# Side-chain swaps in a minibinder against QueH

The target was the epoxyqueuosine reductase QueH from Eubacteriales.

Target sequence: MSKETILVHACCATCAGYVIQKLSEDYEPFIYYYNPNIQPEDEYVKRRNELKSYTAKLNLPFYEDEPDVQNWLAAVKGLESEPERGKRCRICFQQRLKKTAQLALSLKIKRFTTTLTVSPHKNSLEIIRTGEEIAALDQRTAFLSENFKKKDGFRKTMAIALAEGFYRQNYCGCLYSLPESLRKI

Starting binder sequence: MSEIERLYREAIELIRQLEELGPDPDLAEGMRRRAERMRRAGPPNPRAARSFVATLQAMLKILRRAQ

Folding the sequences together gives this model.
Amino acid sequence: MSKETILVHACCATCAGYVIQKLSEDYEPFIYYYNPNIQPEDEYVKRRNELKSYTAKLNLPFYEDEPDVQNWLAAVKGLESEPERGKRCRICFQQRLKKTAQLALSLKIKRFTTTLTVSPHKNSLEIIRTGEEIAALDQRTAFLSENFKKKDGFRKTMAIALAEGFYRQNYCGCLYSLPESLRKI
Amino acid sequence: MSEIERLYREAIELIRQLEELGPDPDLAEGMRRRAERMRRAGPPNPRAARSFVATLQAMLKILRRAQ
């Protein structure tokens, strides 16, 4: 009996490692890379390539969508100075989860989720609320409201990253999470 | 015929089959644009093209199961 497909938004290989392992117990993960917030382009490509290589190793389908950077810049305009976990991050989650739900609907995939909750630096409850609100707009797909950092999830995430030798990131990828003097698009 | 051209033609045929199963027209159009960029890429990248074709095949399998 084949497992249900679940569409999984992923921001990087590190965030995805444990999430994929856990979801593979009950689902067939389909990995979706859509992260217009990740800047500069070299950082975007590095994270994309590492995730793509990891998913190929696991024989999992992988789809990279167009990053649509100009749309993201317009959406967060005026929020550059917002603190982490503030208004800018909320919009960023909304954009990425909306696109994930749209792809799920287009492919008739009944369930989607995200690796974003695994990070101790993100507001997991807000991410889950956002996913649930988006899914409520069209009941043909549902958000899996899993907080992947729970039950040692972050420690397990870092253990897989170490074993695989994943790239060590020093910011969330958003340009505006860097000091202004280091920002470049 | 080059590997890139063969993979491009395969991608276009897979996208046509995806459209017959009723995906969002914007998704199909975006996939065609991606196939064109792969075809026109300065240095050819057959590994990326094979990966894209594999993704289209997975999407088609998912949609056919949903029928």

All structures and effects on binding described here came from computational prediction, and none was measured at the bench.

## The charged edge and the helix 3 face

The first variant, R37H+I62V, altered two binder helices. Arg37, in helix 2, had formed a salt bridge with target Glu66, while Ile62, in helix 3, had rested against target Thr5, Phe30 and Ile109. The binder with these swaps was predicted to be a far weaker hit than the starting design, which remained the incumbent. The pose shifted, His37 found no lasting partner, and Val62 lay against target Leu107 and Lys108. Either the lost salt bridge or the smaller nonpolar side chain could have been responsible.

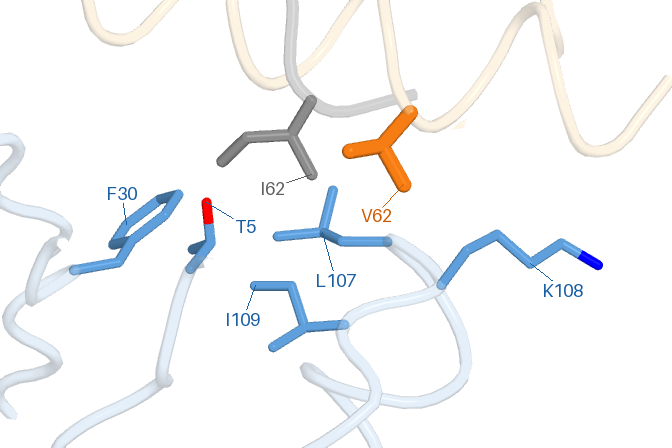
The I62V swap, with the old side chain in gray, the new one in orange, and target Thr5, Phe30, Leu107, Lys108 and Ile109 in blue. Here and below, any dashes link polar atoms that lie close in one sampled model; only those that persist from model to model count as bonds in the text.

R37E reversed the charge of binder Arg37, the partner of target Glu66. In this binder, the swap sharply reduced predicted binding. The variant could not be placed on the target with confidence, plausibly because an attractive ion pair had given way to repulsion between carboxylates.

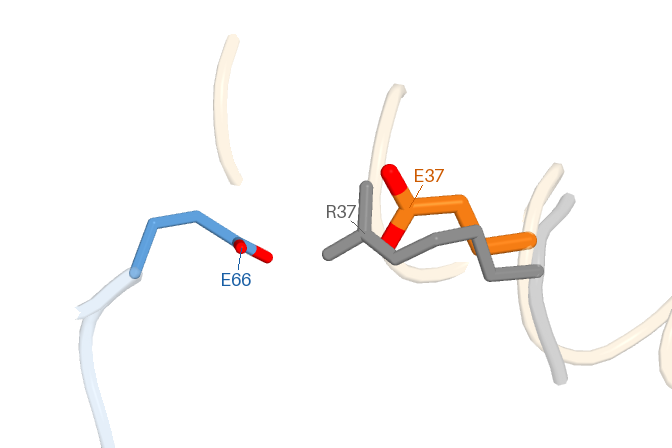
R37E beside target Glu66, with the variant superimposed on the incumbent's pose.

A58G+L63F changed binder helix 3, where Ala58 had touched target Pro61 and Leu63 had met target Leu107 and Lys108. The computed verdict was a large loss. No reliable binding arrangement emerged. Glycine may have loosened the helix, or phenylalanine may have been too bulky for its site, but the effects could not be separated.

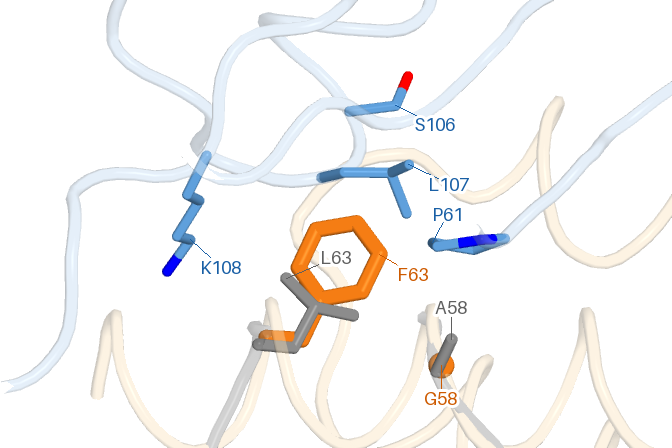
A58G+L63F overlaid on the incumbent's pose, with target Pro61, Ser106, Leu107 and Lys108.

M59Y replaced binder Met59, which reached from helix 3 into a hydrophobic patch formed by target Phe30, Tyr63 and Leu107. Set against the incumbent, the variant was predicted to bind far more weakly. Its placement was too uncertain to assign contacts. One possible cause was the tyrosine hydroxyl, which is costly to bury without a hydrogen-bond partner.

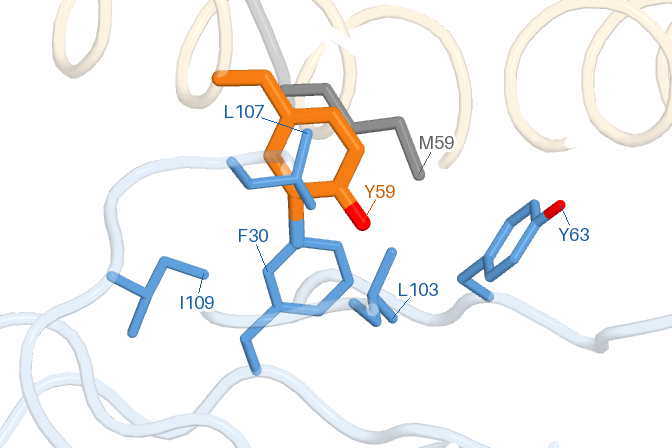
M59Y among target Phe30, Tyr63, Leu103, Leu107 and Ile109.

A66L+Q67H altered the binder's C-terminus, where Ala66 had leaned on target Lys108 and Gln67 had only grazed it. Were these swaps adopted, the target was expected to be held about equally tightly, so the incumbent stayed. Neither new side chain kept a steady contact. Elsewhere, binder Pro23 met target Ser106 and Lys108, binder Leu27 reached target Ser106, and binder Ala58 left target Pro61. The terminal side chains appeared to contribute little.

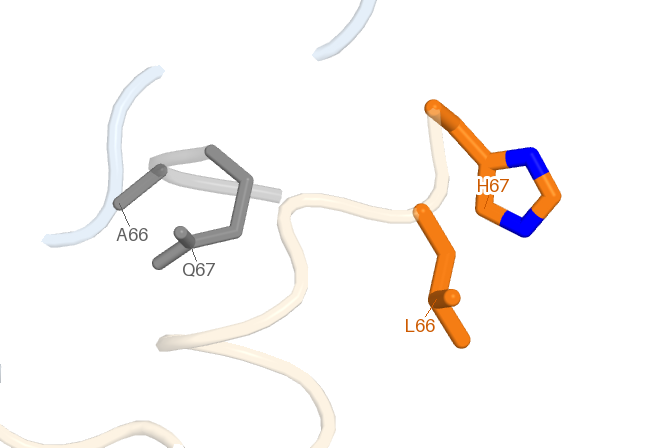
A66L+Q67H, with the old binder superimposed on the new pose and no target residue near enough to draw.

M59F placed phenylalanine where binder Met59 had contacted target Phe30, Tyr63 and Leu107. When it was applied, predicted binding went up, and this variant became the incumbent. Phe59 kept those partners. Binder Arg34 gained a hydrogen bond to target Tyr63 and a contact with target Glu66, although binder Ala58 parted from target Pro61. A rigid nonpolar ring probably filled this partly aromatic patch better than flexible methionine, and the contrast with tyrosine pointed to the hydroxyl as the earlier liability.

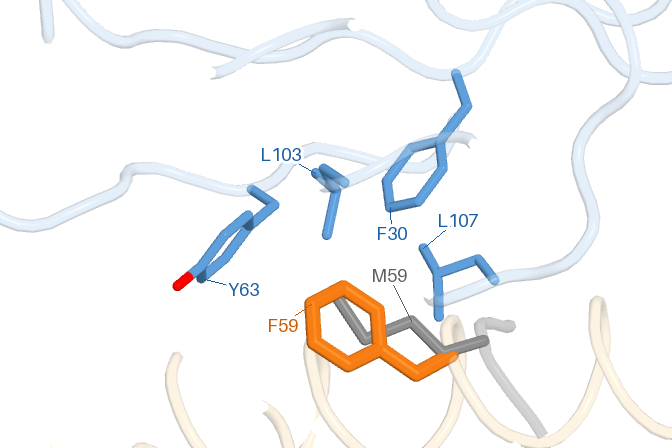
M59F among target Phe30, Tyr63, Leu103 and Leu107.

I62S, made on the Phe59 background, put a small polar residue where binder Ile62 had touched target Phe30 and Ile109. The resulting binder was modelled as a far weaker hit than the incumbent. It had no dependable docked position. Serine presumably left the target's nonpolar surface poorly covered while bringing a hydroxyl close to it.

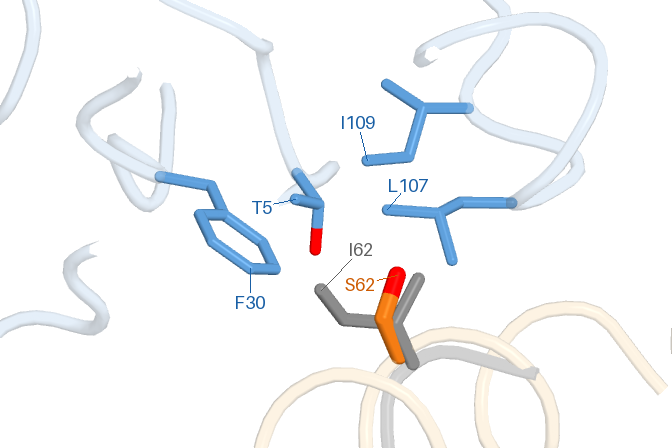
I62S with target Thr5, Phe30, Leu107 and Ile109.

## The loop after helix 1 and the hydrophobic patch

P23F+T55A combined a loop swap with one in helix 3. In the incumbent, Pro23 had lain against target Ser106 and Lys108, and Thr55 against target Tyr63. In this binder, the pair boosted predicted binding, and both swaps were carried forward with M59F.

Phe23 spread across target Leu103, Ser106 and Leu107, while Ala55 still touched target Tyr63. Binder Leu21 gained a backbone hydrogen bond to target Lys108, and binder Phe52 and Ala58 reached target Tyr63 and Phe30, respectively. Binder Asp24 and Leu27 lost their hold on target Ser106. Burial of the target's leucines under the new ring offered a plausible explanation, as did alanine's preference for helices, but neither swap was tested alone.

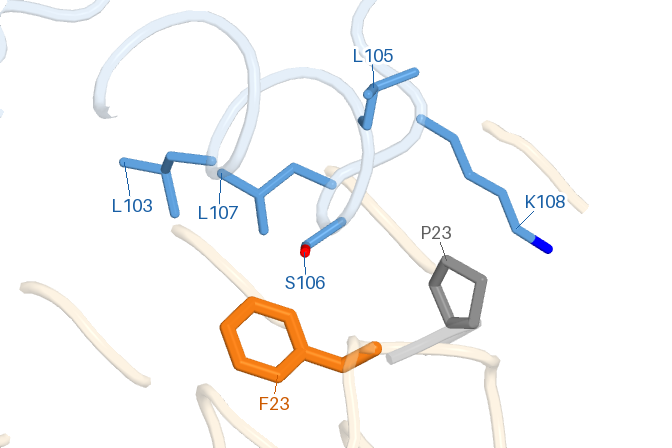
P23F with target Leu103, Leu105, Ser106, Leu107 and Lys108.

I62P introduced proline late in helix 3, in place of the isoleucine that touched target Phe30 and Ile109. The computed verdict was neutral, and Ile62 was retained. Pro62 kept only the contact with target Ile109. Binder Lys61 formed a salt bridge with target Glu28, while binder Leu21 lost its hydrogen bond. Proline usually disrupts helices, but its compact nonpolar ring, its nearness to the helix end and the new ion pair may have limited the cost.

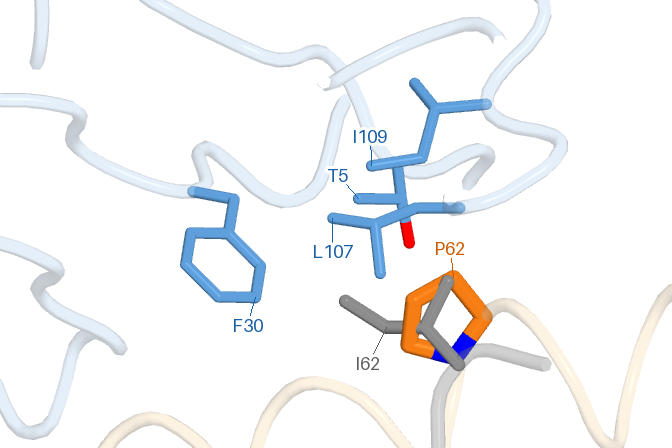
I62P with target Thr5, Phe30, Leu107 and Ile109.

D24H changed binder Asp24, a loop residue that now only brushed target Gln102 and Ser106. Variant and incumbent were predicted to bind about the same, and the swap was not kept. His24 made a backbone hydrogen bond with target Ser106, apparently with little net benefit, as can happen when such a bond merely replaces one to water.

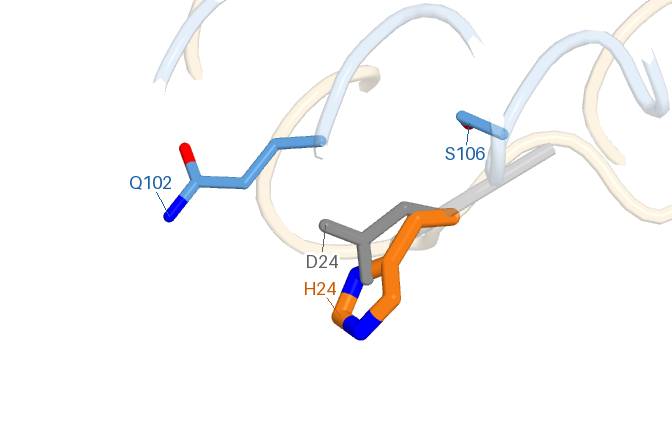
D24H near target Gln102 and Ser106.

M31G removed the helix 2 side chain of binder Met31, which had rested on target Tyr63. With this swap adopted, the target was expected to be held about as tightly as before, and the incumbent stood. Gly31 made no persistent contact, and binder Leu27 replaced Phe23 against target Leu103. Met31 may have been dispensable because other binder residues also covered the target's Tyr63.

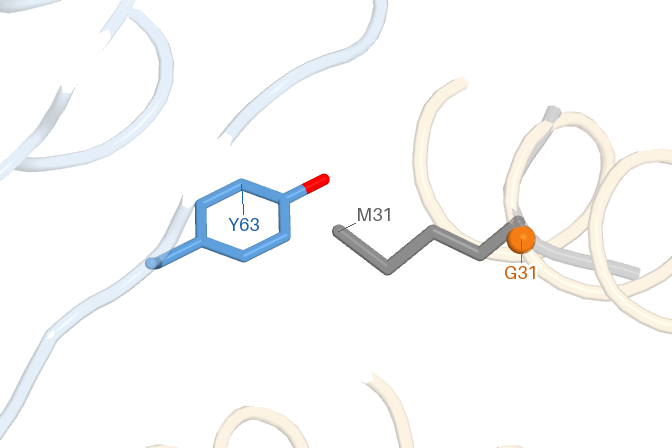
M31G beside target Tyr63.

## Around target Phe30 and Tyr63

F52V+I62Y shrank one helix 3 residue and enlarged another. Binder Phe52 had contacted target Tyr63, and binder Ile62 had contacted target Phe30 and Ile109. When both swaps were applied, predicted binding went down steeply. Val52 had no stable partner, and Tyr62 lay against target Thr5, Phe30 and Pro61. The binder also lost the Leu21 hydrogen bond and the contacts of Phe23 with target Leu103 and Ala58 with target Phe30, suggesting a disturbance that spread beyond the swapped positions.

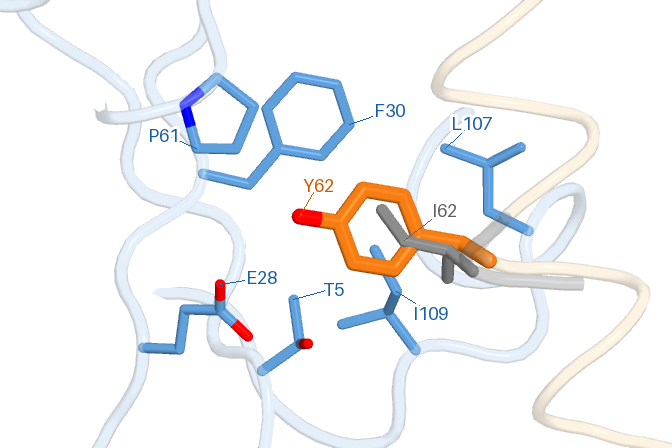
I62Y, from the paired variant, with target Thr5, Glu28, Phe30, Pro61, Leu107 and Ile109.

F23L+A58G trimmed binder Phe23, which had covered target Leu103, Ser106 and Leu107, and binder Ala58, which had touched target Phe30. This binder was predicted to be a weaker hit than the incumbent. Leu23 reached only target Ser106, and Gly58 scarcely met target Phe30. The binder's Leu21 hydrogen bond disappeared, as did the contacts of Met31 with target Tyr63 and Phe59 with target Leu103. Reduced nonpolar coverage was a likely cause, although each swap's share remained unknown.

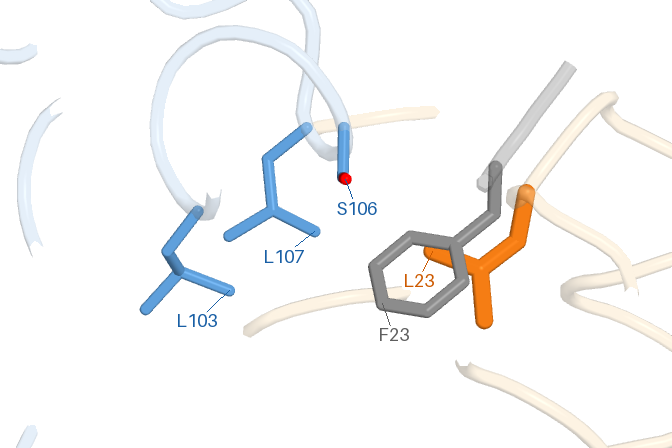
F23L with target Leu103, Ser106 and Leu107.

I62Y alone replaced the binder isoleucine lying between target Phe30 and Ile109. In this binder, the swap greatly reduced predicted binding. Tyr62 touched target Thr5 and Phe30 but not Ile109, and binder Leu21 again lost its hydrogen bond. Tyrosine was therefore enough to cause a large loss without F52V, probably because its long, polar-tipped ring fitted the site poorly.

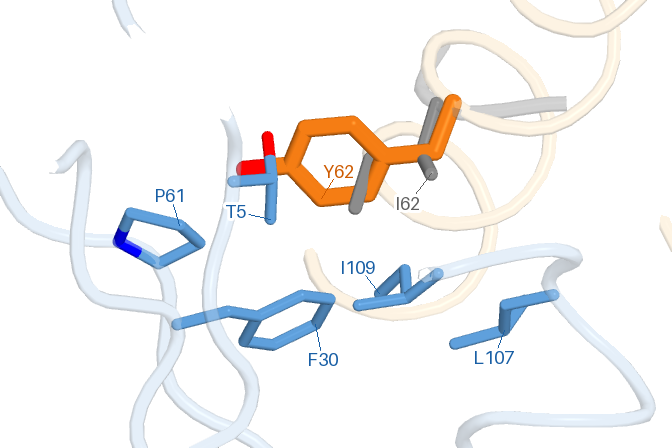
I62Y with target Thr5, Phe30, Pro61, Leu107 and Ile109.

L27N+F52W put a polar residue at binder Leu27, which had met target Gln102 from helix 2, and enlarged binder Phe52, a neighbour of target Tyr63. The computed verdict was a heavy loss. The modelled complex was too uncertain for contacts to explain it. Lost hydrophobic packing and crowding by tryptophan were both possible.

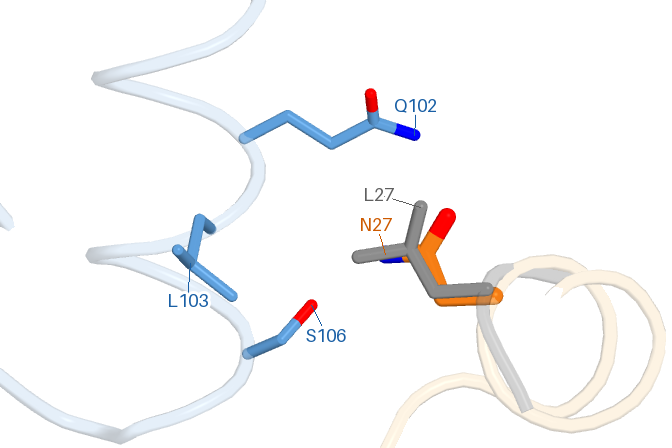
L27N overlaid on the incumbent's pose, with target Gln102, Leu103 and Ser106.

R37K+F59V changed binder Arg37, the ionic partner of target Glu66, and binder Phe59, which sat among target Phe30, Tyr63, Leu103 and Leu107. Compared with the incumbent, the variant was predicted to bind much more weakly. Lys37 preserved the salt bridge, whereas Val59 fell short of target Leu103 while keeping its other partners. Binder Arg34 lost its hydrogen bond to target Tyr63 and its contact with target Glu66, and binder Leu21 lost its hydrogen bond. New bonds from binder Asp24 to target Gln102 and Ser106 did not compensate. Underfilling of the patch by valine seemed the likelier cause, although a cost from lysine could not be excluded.

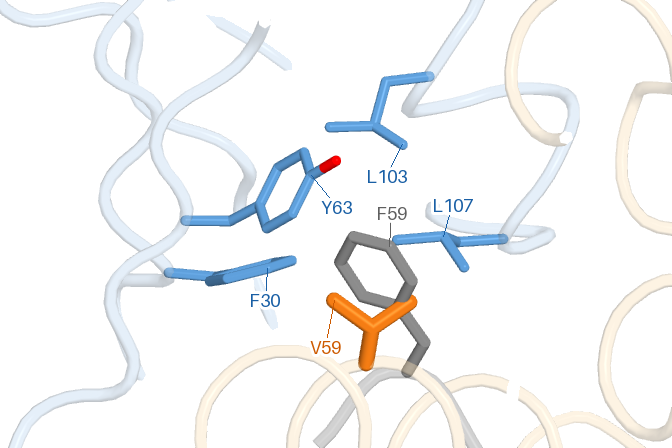
F59V among target Phe30, Tyr63, Leu103 and Leu107.

## The interface as a whole

The best design of the series carried P23F+T55A+M59F. It was predicted to bind far better than the starting design, and its interface was modelled with confidence.

Final binder sequence: MSEIERLYREAIELIRQLEELGFDPDLAEGMRRRAERMRRAGPPNPRAARSFVAALQAFLKILRRAQ

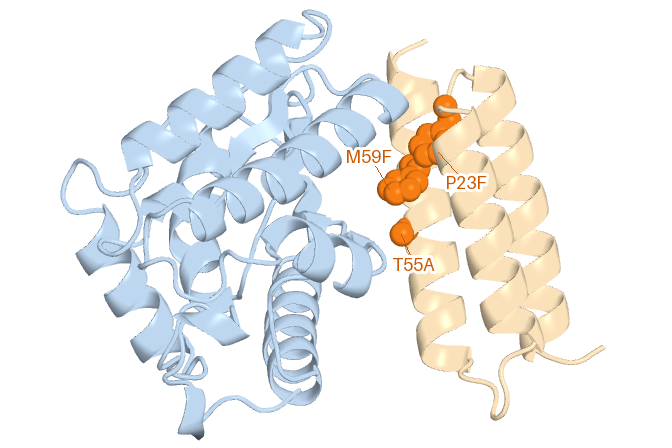
The final complex, with the target in pale blue, the binder in pale orange, and the side chains changed by P23F+T55A+M59F as orange spheres.

The predictions favored a binder that covered target Phe30, Tyr63, Leu103, Leu107 and Ile109 with nonpolar side chains of suitable size. Binder position 59 did best with phenylalanine, and position 62 with a compact nonpolar residue, isoleucine or, about equally, proline. Phe23 and Ala55 were favored as a pair. At the polar margins, the models favored a positive charge at binder position 37 opposite target Glu66. The best design also had binder Arg34 hydrogen-bonded to target Tyr63 and the Glu64 backbone, and binder Arg65 paired with target Glu28, although neither arginine was varied.

The predictions argued against glutamate at binder position 37, tyrosine at 59, and serine or tyrosine at 62. Other swaps, including F59V, A58G, F23L and those at position 52, lost ground only in pairs and so warranted more tentative caution. The changes tried at binder positions 24, 31, 66 and 67 made little difference to predicted binding.